Side chains at the interface of a minibinder and ribose 5-phosphate isomerase B

A valine on a helix of the target, flanked by a glutamate and an arginine, gave this site a nonpolar center with charged edges. The target was ribose 5-phosphate isomerase B from Alphaproteobacteria, and the binder was a 72-residue minibinder. All structures and effects on binding described here were computed rather than measured.

Target sequence: MTASNRIVLSSDHAAIQLRQAIATHIAAHGWVVVDIGPTTPESTHYPQHGEVAARLVASGDCRLGIILCGTGQGIMMAANKVKGIRCGVCADTFSARMIRQHNDANMLSLGARVVGEGLALDIVDAFLTARFEGGRHATRVEMIEALEG

Starting binder sequence: QESVESLAYFALRIFIRLAVESGDSTYIAMGYEAVKNYYAKAGVSESKAKKDFRIWAKALWKKFEAEKRARQ

Modelled complex:
């Protein structure tokens, strides 16, 4: 597995600045950033950006993923269609910690119109520093995976 | 410590894989944009990015096509 410290970042055109701030932040904390999002304001298909990021996480090429759009919702929905992905939209640090600790989330979604940069970086830190607790939570994760057919 | 070329190549791989698997050439354009973005951040010319992309995409396409055939 070559994914031990790689994080994929992607977004649509609406979240470029916030994504870039996150990329700088996590690189400074020792992650290898795989930033595949757009750099120009021209409209792009956020479902494809969500899908590509999700497939890098699902394949194990990246350990985790962080994706963004205006509200975080649409790109999360696209990512969650990829088998093996558990992506949550978070607007607070407690939720970000909990989706890692209890749900073994492997992707975080953020809404650039919902959270400011300061809070977004705190949410990212909570997501990245928390670890899955296993135990009874693993059973529920397995049930979620079973639904993917 | 990874070079700009290593990261750009790593990012390109998934786009070419998806283009092969789906038949949707939009992924190829996304992959080229990713290579350009990595090189631009490092101050490397678009001409160099285009050259490396063409070499890498051709090799990756051949590899992933062969892998796809092996699964059929």
């Amino acid at each position: 597995m070559t994914a031990s410290n790689r994080i994929v970042l992607s977004s649509d055109h609406a979240a470029i600045q916030l994504r870039q701030a996150i990329a700088t932040h996590i690189a400074a904390h020792g992650w290898v950033v795989v930033d595949i999002g757009p750099t120009t304001p021209e409209s792009t298909h956020y479902p494809q950006h969500g899908e590509v990021a999700a497939r890098l996480v699902a394949s194990g090429d990246c350990r985790l993923g962080i994706i963004l759009c205006g509200t975080g919702q649409g790109i999360m929905m696209a990512a969650n269609k990829v088998k093996g992905i558990r992506c949550g939209v978070c607007a607070d640090t407690f939720s970000a910690r909990m989706i890692r600790q209890h749900n073994d989330a492997n992707m975080l979604s953020l809404g650039a119109r919902v959270v400011g940069e300061g809070l977004a970086l705190d949410i990212v830190d909570a997501f990245l520093t928390a670890r899955f607790e296993g135990g009874r939570h693993a059973t529920r994760v397995e049930m979620i995976e079973a639904l993917e057919g | 410590q990874e070079s700009v070329e290593s990261l750009a190549y790593f990012a390109l791989r998934i786009f070419i894989r998806l283009a092969v698997e789906s038949g949707d050439s939009t992924y190829i354009a996304m992959g080229y944009e990713a290579v350009k973005n990595y090189y631009a951040k490092a101050g490397v010319s678009e001409s160099k990015a285009k050259k490396d992309f063409r070499i890498w995409a051709k090799a990756l396409w051949k590899k992933f096509e062969a892998e796809k055939r092996a699964r059929q």

That valine, Val52, was surrounded by Ile14, Phe15 and Leu18 from the binder's first helix and Tyr27 from its second. Elsewhere the binder reached the target's strands at Arg6 and Val33 to Asp35, and its loops at Thr39 and Asp61. Each candidate was made from the working design, the best sequence up to that point, and compared with it.

The substitution F10A, in the first helix, decreased predicted affinity. The phenylalanine ring had rested against the target's Arg6, Val34, Asp61 and Cys62, whereas alanine only grazed Arg6 and Leu56. A methyl group was probably too small for this space, and a new contact between binder Leu7 and target Val32 did not compensate. Phe10 stayed.

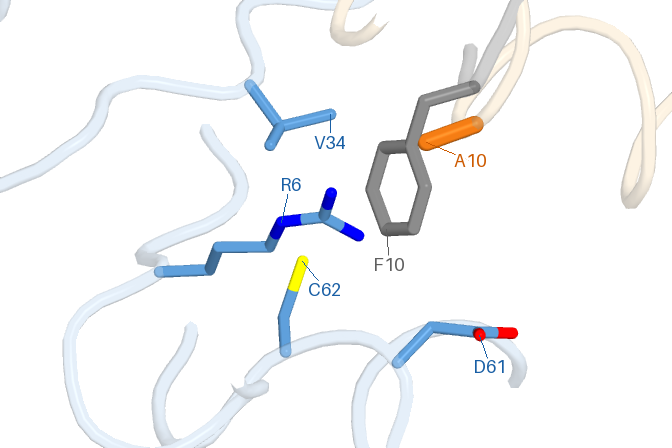
F10A beside target Arg6, Val34, Asp61 and Cys62, with the old side chain in gray, the new one in orange and the target's residues in blue. Each close-up shows one of several predicted models, with close polar atoms joined by dashes; the text goes by what most predictions agree on, which may be fewer bonds.

With L18K, further along that helix, the modelled interaction became much weaker. Leucine had lain against target Val52 and Arg55. Lysine formed a salt bridge with target Glu51, but it left Val52 and brought its positive charge near Arg55. The lost nonpolar contact and the repulsion likely outweighed the new ion pair, and the candidate was dropped.

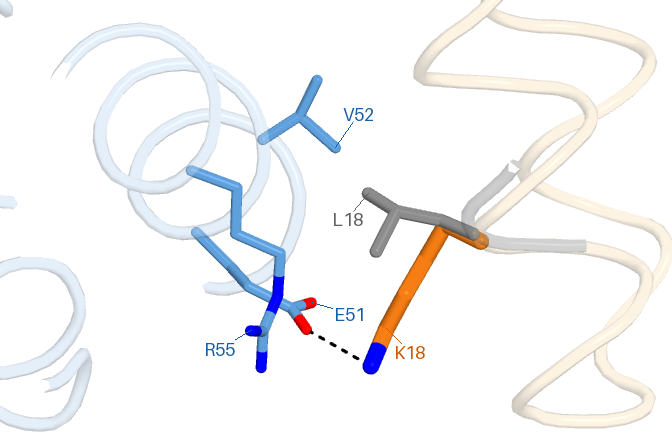
L18K with target Glu51, Val52 and Arg55.

Together, F10I, F15N and L18I were predicted to improve binding. Of the ring's former target partners, Ile10 kept only Arg6. Asn15 retained target Val52 but lost Ile36, and Ile18 met Val52 and Arg55 as leucine had. Binder Glu2 and Leu7 gained contact with target Val32, while binder Ile14 drew away from Val52. These mixed changes did not clearly explain the gain, and no single substitution could be credited. All three entered the working design.

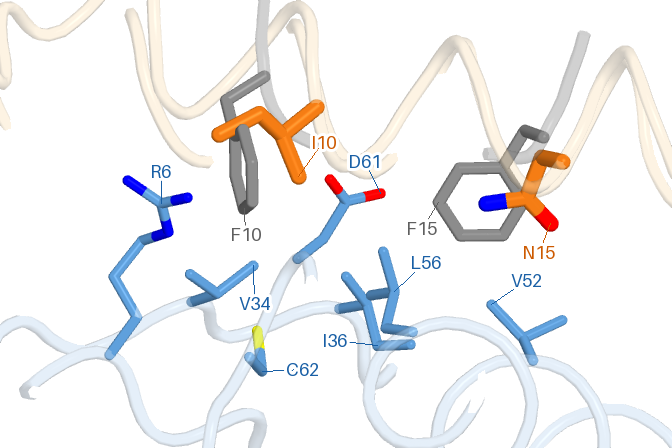
F10I and F15N among target Arg6, Val34, Ile36, Val52, Leu56, Asp61 and Cys62.

Predicted affinity increased with I14M, also in the first helix. Isoleucine had touched target Arg55 and Leu56, and methionine kept both while reaching Val52 as well. Its longer, flexible side chain apparently fitted this stretch of the target helix better. Met14 was carried forward.

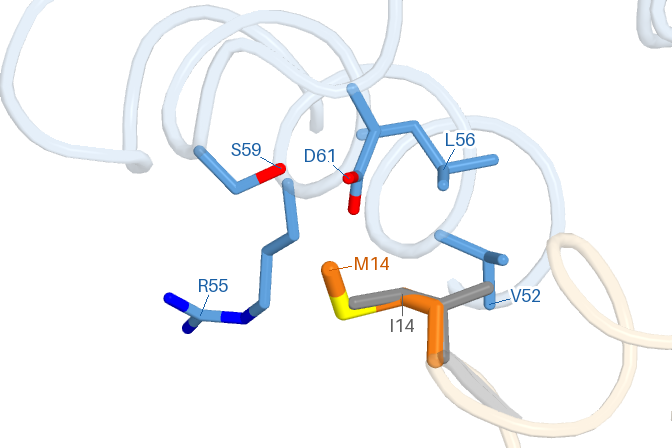
I14M with target Val52, Arg55, Leu56, Ser59 and Asp61.

The combination of L7H, I10V and N37S was predicted to impair binding severely. In the first helix, His7 lost leucine's contact with target Val32, and Val10 only brushed Arg6. In the second, Ser37 gave up asparagine's hydrogen bond and packing with target Thr39. The whole binder also settled differently, so the cost could not be assigned to one position. None of the three was kept.

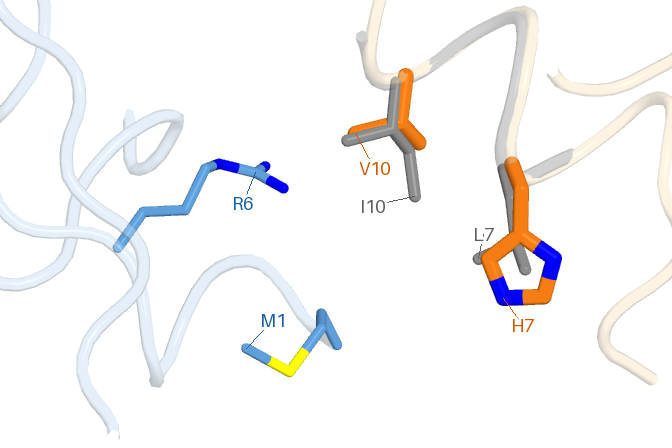
I10V and L7H near target Met1 and Arg6, with the old binder overlaid on the new pose.

E33I, in the second helix, made the modelled interaction far weaker. Neither glutamate nor isoleucine made a lasting contact with the target, yet the binder shifted position. The contacts did not explain this result, and Glu33 remained.

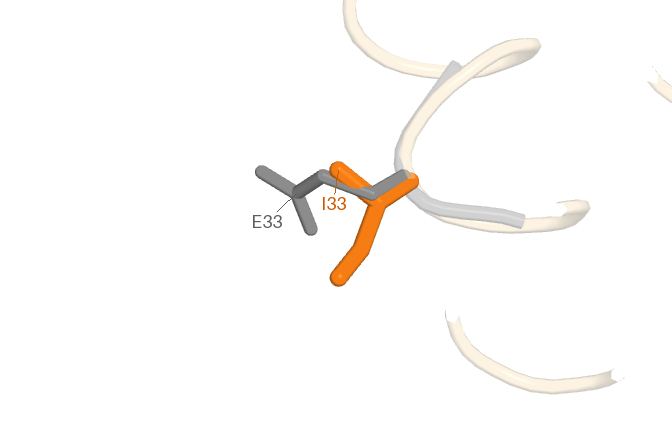
E33I with the old binder overlaid on the new pose and no target residue near enough to draw.

N37Q, one helical turn away, sharply decreased predicted affinity. Glutamine has the same amide as asparagine on a chain one carbon longer, but it lost both the hydrogen bond and the packing with target Thr39, and the binder lay differently. The reach of the amide may have mattered beside this loop. Asn37 was retained.

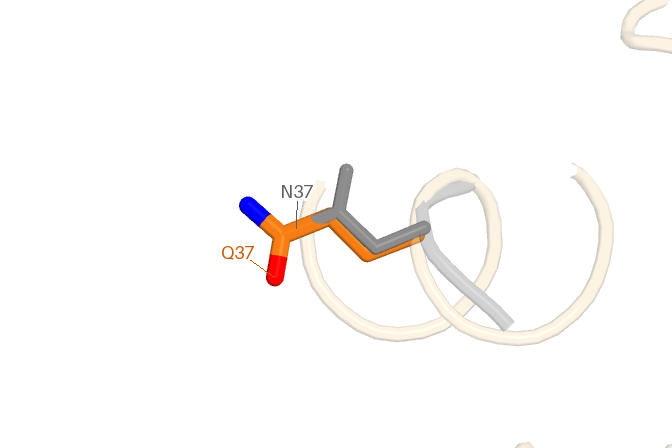
N37Q with the old binder superimposed on the new pose and no target residue within drawing range.

A candidate carrying E2S, N15T and I18K had much lower predicted affinity. Ser2, in the binder's N-terminal loop, lost the salt bridge to target Arg6 and the contact with Val32, while Thr15 scarcely reached Val52. Lys18 again left Val52, paired with Glu51 and sat near the like charge of Arg55. Binder Met30 picked up a contact with Val52. The result echoed L18K, although the other substitutions could have contributed, and the working design stayed as it was.

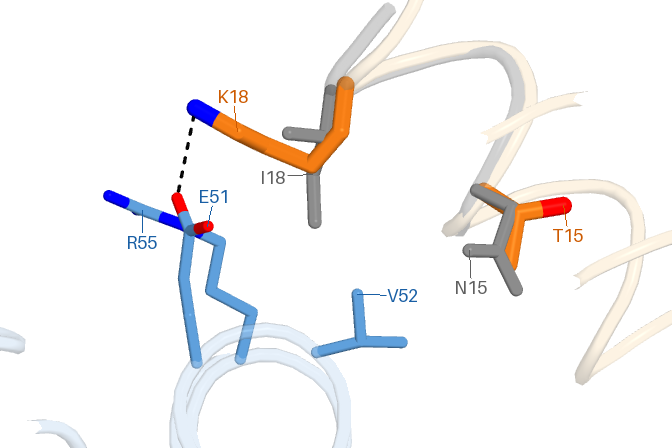
I18K and N15T with target Glu51, Val52 and Arg55.

E33L was predicted to impair binding greatly. Like the glutamate it replaced, leucine had no consistent partner on the target, and the binder moved. Since isoleucine had done the same, a nonpolar side chain here may have favored another arrangement, though no direct contact showed why. Glu33 was kept.

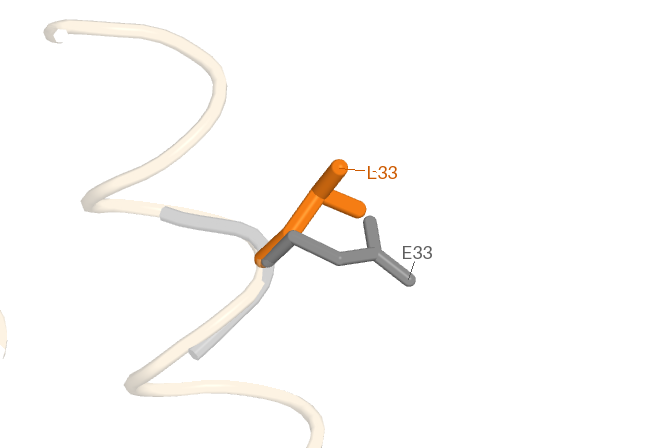
E33L with the old binder laid over the new pose and no target residue close enough to show.

With N37H, the modelled interaction weakened greatly. Histidine can form hydrogen bonds, but it preserved neither of asparagine's interactions with target Thr39, and the binder's placement changed. Taken with glutamine, and less directly with serine, this suggested that polarity alone was not enough and that asparagine's size and shape mattered. The candidate was set aside.

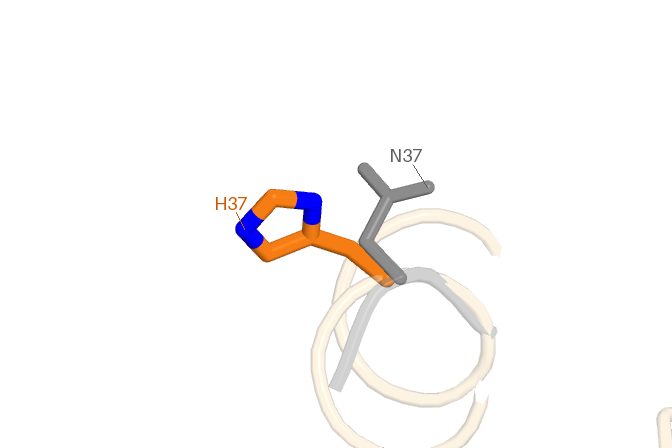
N37H with the old binder overlaid on the new pose and no target residue near enough to appear.

Y38M, in the second helix, increased predicted affinity. Tyrosine had hydrogen-bonded to the backbone of target Val33 and Asp35 and leaned on Val34, and methionine kept only the Val34 contact. New packing appeared between binder Glu2 and target Arg6, binder Ile10 and target Asp61, and binder Ala34 and target Ile36, while Glu2 left Val32 and Met14 left Val52. A slimmer, flexible side chain may have let the binder settle more favorably against the strand. Met38 joined the working design.

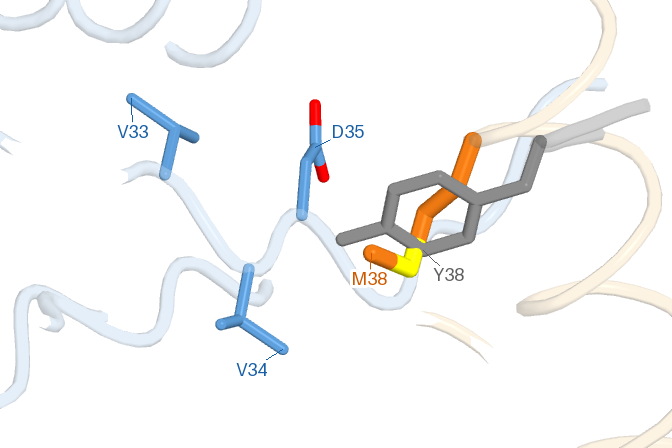
Y38M with target Val33, Val34 and Asp35.

Predicted affinity fell steeply with M30R. Methionine, in the second helix, had nestled against target Gln48 and His49, whereas arginine found no stable partner and the binder was repositioned. A charged group was probably a poor replacement for that nonpolar packing, and it was not adopted.

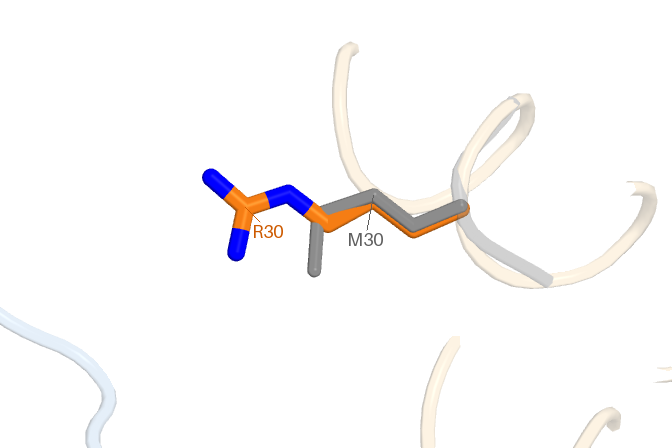
M30R with the old binder superimposed on the new pose and no target residue close enough to draw.

M30T made the modelled interaction much weaker. Threonine also lost target Gln48 and His49 as the binder shifted. A long charged residue and a short polar one had now fared alike, suggesting that this position needed both reach and nonpolar character. Met30 stayed.

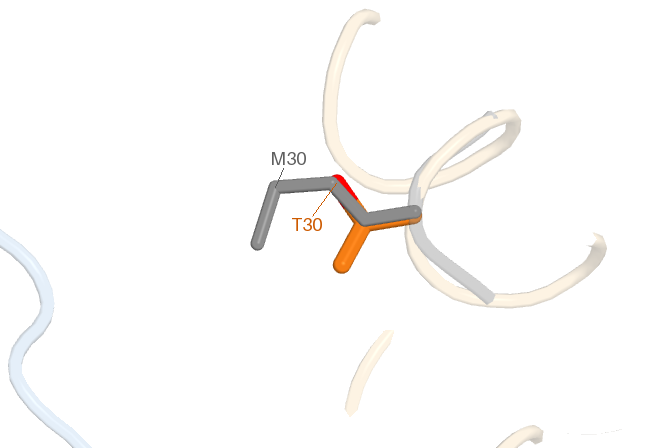
M30T with the old binder laid over the new pose and no target residue within drawing range.

R13Q, N15D and I18V, all in the first helix, were together predicted to impair binding severely. Beforehand, Arg13 had formed a salt bridge with target Asp61, Asn15 had touched Val52, and Ile18 had lain across Glu51, Val52 and Arg55. The candidate could not be placed reliably on the target, so its contacts were unknown. Removing an ion pair, adding a charge beside a valine and shortening a nonpolar side chain were all plausible costs. None was carried forward.

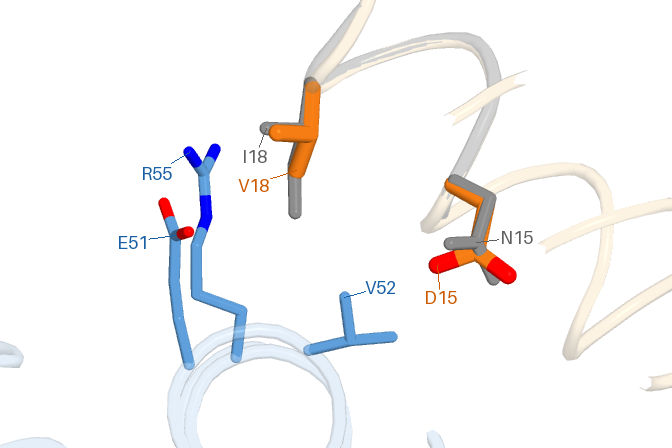
I18V and N15D near target Glu51, Val52 and Arg55, with the variant overlaid on the earlier design's pose.

E2F caused a large decrease in predicted affinity. Glutamate had lain against target Arg6 and formed a salt bridge with it, while phenylalanine held no contact and the binder sat differently. The ion pair may have helped locate this end of the binder, which would also fit the candidate containing Ser2. Glu2 was retained.

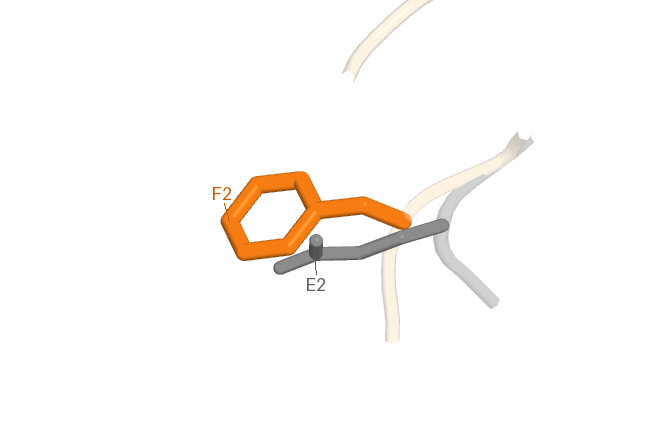
E2F with the old binder overlaid on the new pose and no target residue near enough to show.

D24P, in the loop between the two helices, left predicted affinity essentially unchanged. Aspartate had hydrogen-bonded to target Gln48, which proline only skimmed. Binder Thr26 formed a hydrogen bond to Gln48 instead, perhaps offsetting the loss. The working design kept Asp24.

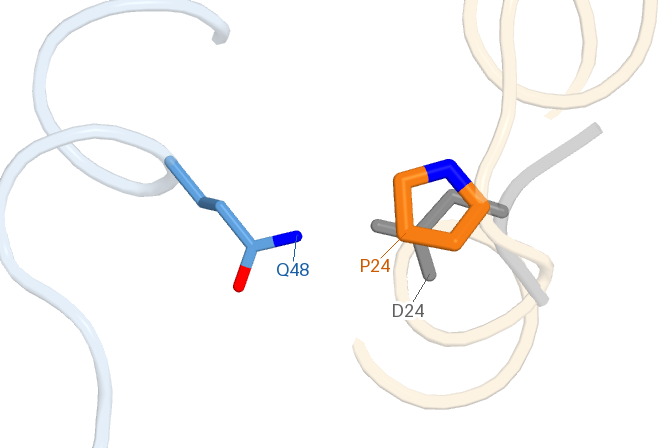
D24P with target Gln48.

The best design overall carried F10I, I14M, F15N, L18I and Y38M. Its modelled interaction was far stronger than that of the starting binder, and its interface was predicted with confidence.

Final binder sequence: QESVESLAYIALRMNIRIAVESGDSTYIAMGYEAVKNMYAKAGVSESKAKKDFRIWAKALWKKFEAEKRARQ

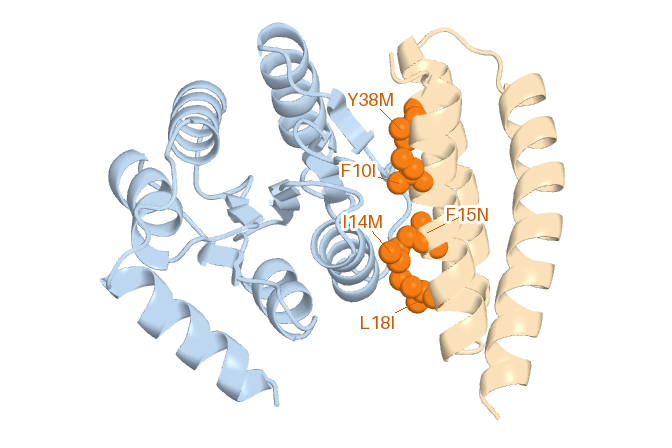
The whole final complex, with the target in pale blue, the binder in pale orange and the side chains that differ from the start as orange spheres.

Against the target helix bearing Val52, the predictions favored uncharged, mostly nonpolar binder side chains: Ile18 across Glu51, Val52 and Arg55, a flexible Met14 on Arg55 and Leu56, and Met30 on Gln48 and His49. Binder Asn15 and Tyr27 also covered Val52, although the former was never tested alone and the latter was never varied. Toward the target's strands and loops, the predictions favored an acidic Glu2 opposite Arg6, methionine over tyrosine at position 38 beside Val34, and asparagine at 37 beside Thr39. Position 10 appeared to need more nonpolar bulk than alanine. Binder Leu7 on target Val32 and binder Arg13 paired with target Asp61 were changed only in combinations, so their individual worth remained uncertain.

The predictions tolerated proline at binder position 24. They disfavored lysine at 18 despite its salt bridge, arginine or threonine at 30, glutamine or histidine at 37, phenylalanine at 2, and isoleucine or leucine in place of Glu33, even though that residue had no direct partner on the target.